Substitutions in a minibinder against an FCH domain-containing protein

The target was an FCH domain-containing protein from Rhabditomorpha, or one domain of it: MAVELALLSYARFGLALHEHSQLMDLDRILNDRIDGLEIAFERTKAWSTYSKDLLSYIRSRLQLEQDHARRVTALVEACRRDIAKPFMPLRDVFESSFDSDIDLVGRTKETTDHLKARVVEALDARRKEHDIQRGALKLEWTKMTKSLVSPCRVNIEYRPLT

The starting design was a 77-residue minibinder: SPILRFTRSQLEDLRELIGDEDDPDVVRARELVERAEEVERRAEEGEDSEEASEELFLLGVLQILTVNSAPLKSSFQ

Predicted starting complex, target first:
């Protein structure tokens, strides 16, 4: 529970920082046009790369939580077998503690499965949609300019028009 | 213009996702549509369609970044 909330808070903080940074850059692009059209468009690729890297981290982090739950379960099961002897002191206390550990890691597994299926996959789908939108925008730009391929094979150094 | 229609479509997607017209990302996306509408209006009246095309393209870029950078707060509930 606390670990899942910390993971979620960490992921939301990372996404919020990325979004804030992108908004600041957007205002600069609109006002100055200093970077040129191709540089501005390439910033949409930077967003995609940033999102992909964060999602890769979040996926790996959730996998670590699931691996931890699996290993705790194995430890509990092994210990139950090892102490299944008659007339041992405090055995019922340890069995109760084992039941508590299994319940906790079981809830952890359910939560991480849910976060992966609902949150991570939704963010990845949005990243993929972003790439489709980026391609569609570039296609419309190419249609609008038509003149980028000239009969005299112009390798014009790109410059913004005044 | 295809880019104006694109920019409008992105605003509508964001409205549906967030559901709050006062959300800063929705406000920004609406501002970008309004600016794109002004650019197209001036191009219909004016003479420099290449400058208008460049500005529309930049507004499309900013709209993509605005909409796709918006927090998915409901996804973290």

The site was largely helical. The binder's third helix lay along a nonpolar strip formed by target I29, L30, L37, A40, F41, L137 and W141, with target R33 at its edge. It then crossed a polar cluster, target R126, H130 and Q133, to reach target V119 and L123. All structures and outcomes here were computed, not measured.

The first candidate was E54→I, at a binder glutamate in helix 3 that rested against target L37 and W141. Binding was predicted to deteriorate, and the starting design remained the parent. The variant could not be placed reliably on the target. Despite its nonpolar neighbours, the glutamate may have been useful for its charge.

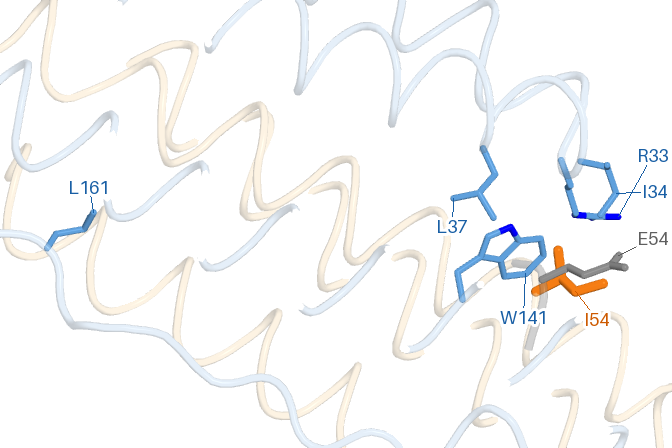
E54→I near target R33, L37 and W141, with the old side chain gray, the new one orange and target residues blue. In every panel, a dashed line is a polar contact in that particular model; only those that persist from model to model count as bonds in the text.

S75→Y enlarged a serine near the end of helix 3 that only grazed target V119. The variant was predicted to enhance affinity and became the parent. The tyrosine lay against target A122 and L123, suggesting that its ring covered nonpolar surface beyond the reach of serine.

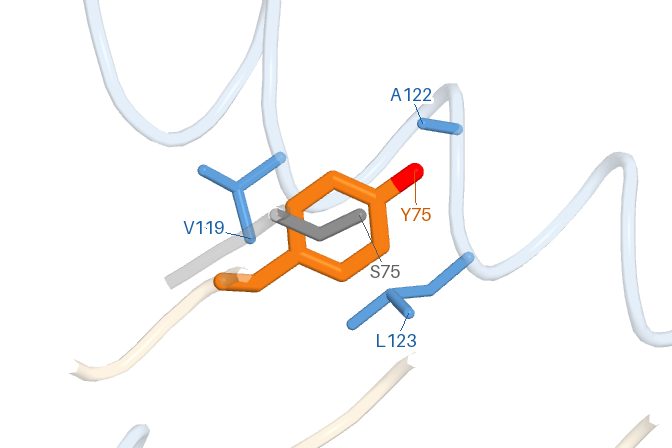
S75→Y with target V119, A122 and L123.

In helix 2, R28→K changed an arginine that lightly touched target S21, Q22, M24 and L26. This form performed far worse than the parent in the predictions and had no dependable placement. Lysine kept the charge but lacked arginine's broad hydrogen-bonding group; such faint contacts did not explain the size of the loss.

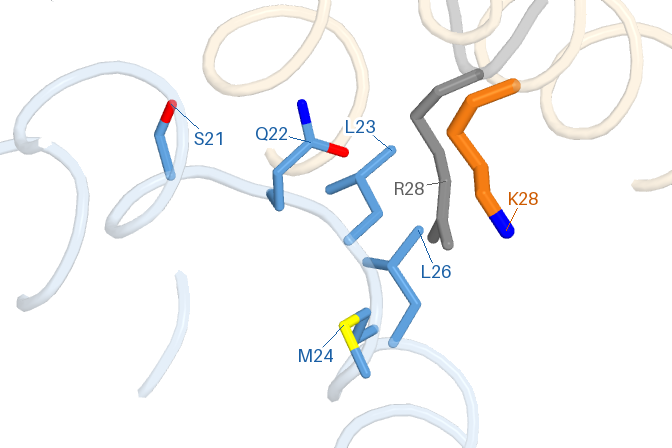
R28→K with target S21, Q22, M24 and L26.

F57→Y added a hydroxyl to a helix 3 ring seated among target F41, L137 and W141. The computed call was far worse, with the binding mode left uncertain. A likely reason was the cost of burying a polar group in a nonpolar pocket.

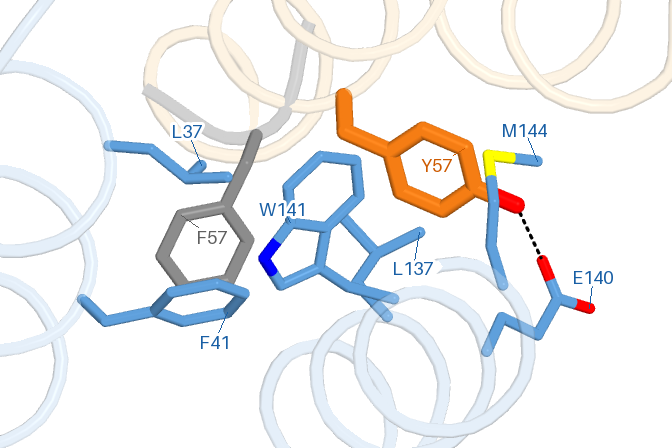
F57→Y with target F41, L137 and W141.

Further along helix 3, N68→E replaced an asparagine that leaned on target W47 and hydrogen-bonded to target R126, H130 and Q133. The parent was expected to be much the better binder. No credible complex emerged, perhaps because the longer, charged side chain could not fit that closely spaced polar network.

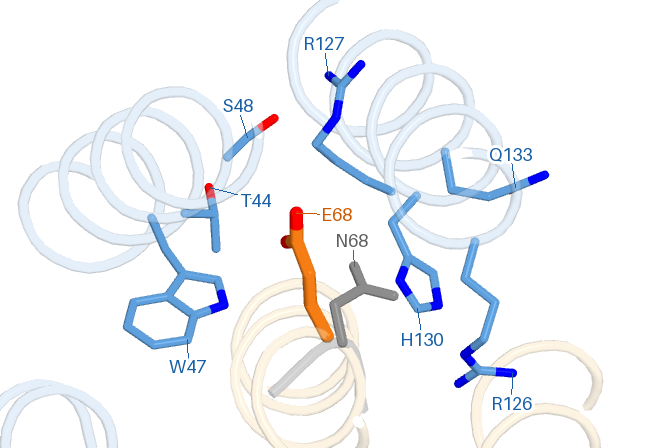
N68→E with target W47, R126, H130 and Q133.

E55→Y put a ring in place of a helix 3 glutamate that brushed target L30 and R33. The modelled interaction suffered badly, and the binder's position was unresolved. E55 had formed a salt bridge with target R33 in the starting design, so losing an acid near that arginine may have mattered.

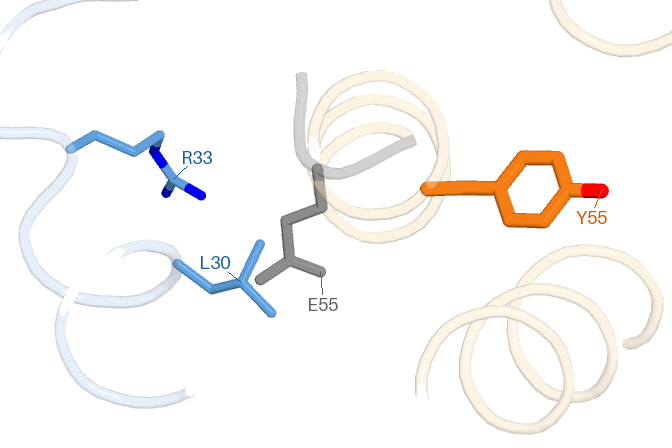
E55→Y laid onto the parent's pose, with target L30 and R33.

D25→V/E54→F removed two binder acids. D25 in helix 2 had hydrogen-bonded to target H18, while E54 had paired with target R33 and contacted target L37 and W141. Predicted binding deteriorated sharply, leaving no trustworthy arrangement. Neither replacement could supply the old polar interaction, although their separate costs were unknown.

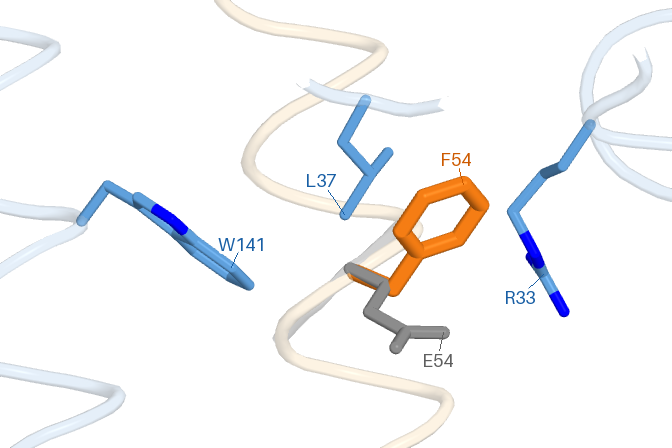
E54→F laid onto the parent's pose, with target R33, L37 and W141.

F57→L exchanged the ring among target F41, L137 and W141 for a smaller aliphatic side chain. It was computed to be affinity-enhancing and joined S75→Y in the parent. The binder shifted, and the leucine met target L37, L137, E140, W141 and M144. Binder S69 gained contact with target W47, while binder P2 and I3 left target E140, L137 and M144. Together with the tyrosine result, this suggested that the pocket preferred a compact, wholly nonpolar occupant.

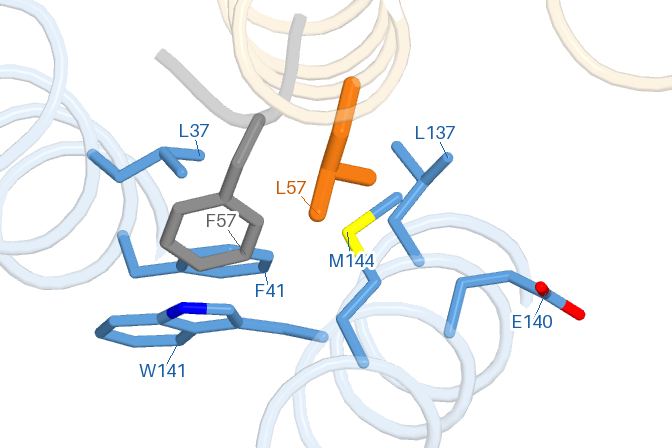
F57→L with target L37, F41, L137, E140, W141 and M144.

S69→L/K73→W altered the far part of helix 3, where the serine touched target W47 and the lysine had no steady partner. This form was predicted to perform far worse than the parent. The leucine still met target W47, and the tryptophan reached target G14, L15 and H18. However, binder R35 and L59 lost target L30, and binder I64 lost target T44. The added bulk may have won local contacts at the expense of packing elsewhere.

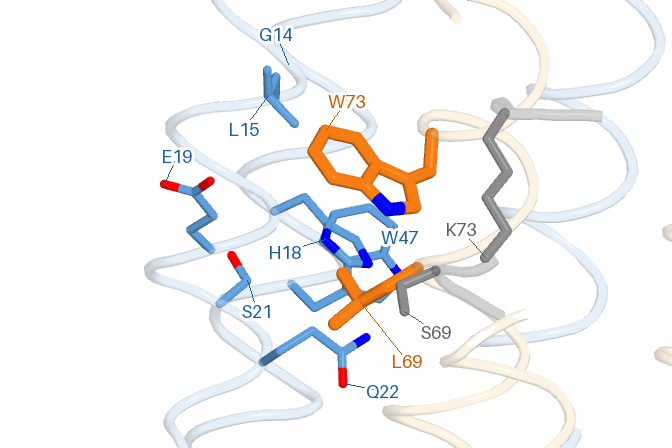
S69→L/K73→W with target G14, L15, H18 and W47.

E54→I/S69→N changed the glutamate, now only skimming target I34, L37 and M144, and the serine beside target W47. The prediction was again far worse. The isoleucine rested on target R33, and the asparagine hydrogen-bonded to target H18 and W47. Binder R35 gained target L26, but binder I64 parted from target T44 and R134. E54→I had been unfavourable alone in the starting design and plausibly contributed here.

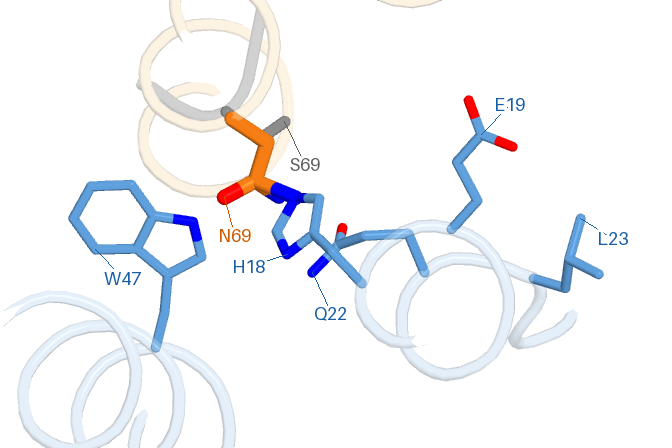
S69→N with target H18, Q22 and W47.

E50→N/I64→E combined an edge position of helix 3 with a central one. E50 had glanced off target L148 and V154, whereas I64 had nestled among target T44, H130, Q133, R134 and L137. The parent was predicted to bind far better, and the variant had no reliable placement. Burying a charge at position 64 seemed the likelier cause, but neither substitution was tried alone.

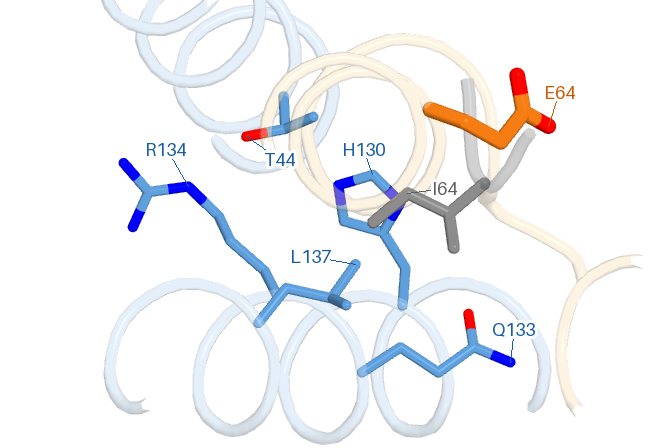
I64→E laid onto the parent's pose, with target T44, H130, Q133, R134 and L137.

L65→K replaced the neighbouring leucine, which lay against target R43 and T44. The computed interaction suffered heavily, with no convincing bound structure. Lysine probably gave up nonpolar packing while bringing a positive charge close to the target's arginine.

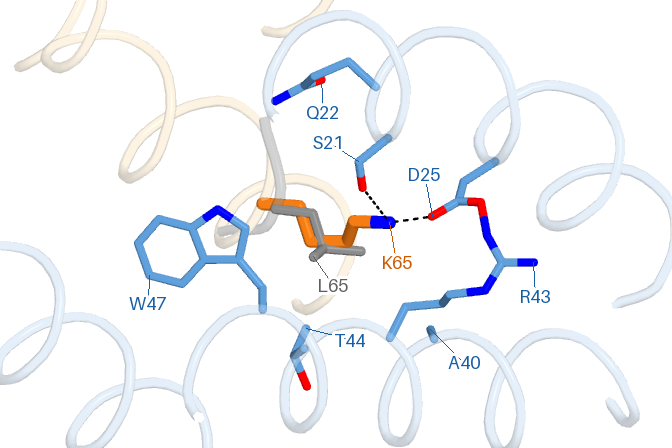
L65→K with target A40, R43, T44 and W47.

S69→N alone changed the serine touching target W47. Binding was predicted to deteriorate, though less than when E54→I accompanied it. The asparagine contacted target L17 and H18 and hydrogen-bonded to their backbone, while binder I64 again lost target T44 and R134. Every candidate that enlarged position 69 lost that T44 contact, suggesting that a small residue helped seat the helix.

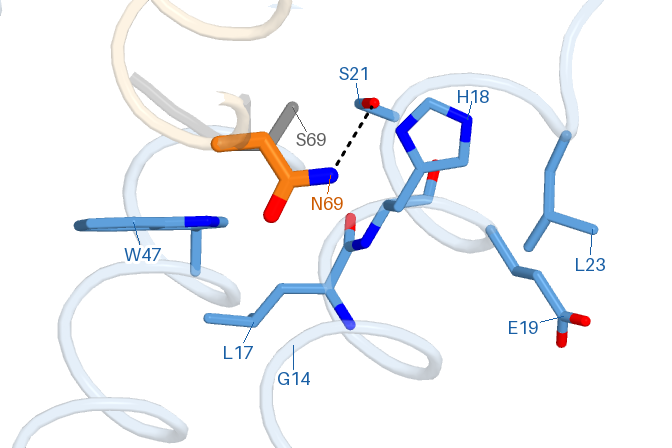
S69→N with target L17, H18 and W47.

N68→D/P71→Y changed two helix 3 residues that touched target R126; the asparagine also met target W47 and hydrogen-bonded to target H130 and Q133. The pair was predicted to enhance affinity and was carried forward. In a shifted pose, the aspartate formed a salt bridge with target R126 and retained target W47 and H130. Binder Y71 and Y75 both lay against that arginine, although binder L59 and I64 shed some contacts. Aspartate may have supplied charge without glutamate's extra length, and removing proline may have steadied the helix, but the credit could not be divided.

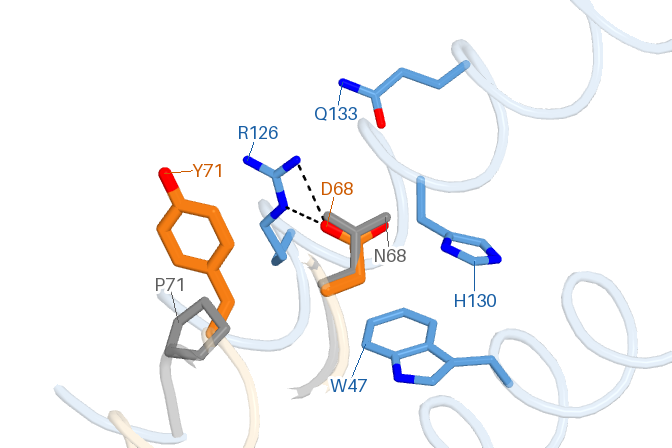
N68→D/P71→Y with target W47, R126, H130 and Q133.

K73→R replaced a lysine that now lay along target L15. In the predictions this form fell far short of the parent. The arginine only grazed target E19, and binder Y75 lost target L123 and R126. Keeping the charge was evidently insufficient; the fit of lysine's aliphatic stem may have mattered more.

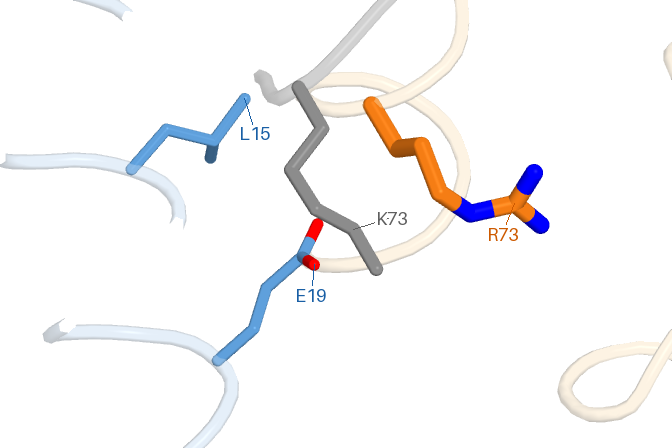
K73→R with target L15 and E19.

G60→F/K73→Y added two rings to helix 3, at a glycine just within reach of target L137 and the lysine on target L15. The computed call was far worse. The rings met those same partners, binder Q10 hydrogen-bonded to target R126, and binder F76 gained target L123. Yet binder L57 lost target E140 and binder Y75 lost target R126. Either ring may have nudged the helix out of a better fit.

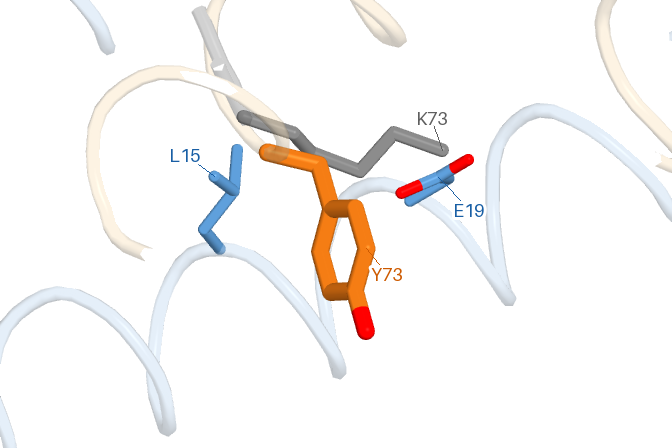
K73→Y with target L15 and E19.

The best design carried F57→L/N68→D/P71→Y/S75→Y and was predicted to bind far better than the start, with a confidently modelled interface: SPILRFTRSQLEDLRELIGDEDDPDVVRARELVERAEEVERRAEEGEDSEEASEELLLLGVLQILTVDSAYLKSYFQ

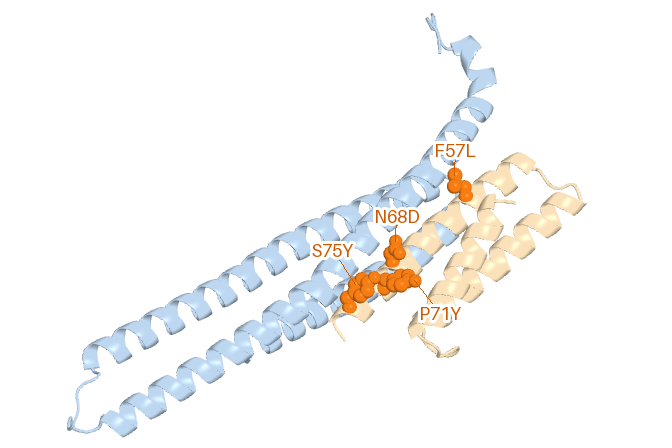
The final complex, with the target pale blue, the binder pale orange and side chains that differ from the start as orange spheres.

Overall, the predictions favoured an interface carried by binder helix 3. Its aliphatic core comprised L57, L58, V61, L62, I64 and L65, with leucine preferred to either ring tried at position 57, beside target L137 and W141. Around target R126 they favoured a short acid at binder position 68 together with tyrosine at 71, plus a tyrosine at 75 covering target A122 and L123. Binder L72 and F76, never varied, extended the nonpolar face. At the edges of the final model, binder E51 and E55 paired with target R33, and binder R28 with target D27.

The predictions also favoured retaining binder R28, E54, E55, the small S69 and K73. They disfavoured candidates with a charge or hydroxyl in the core, glutamate at 68, or extra bulk at 60, 69 or 73, although some of these changes appeared only in pairs. New local contacts were a poor guide unless the fit of the whole helix was considered.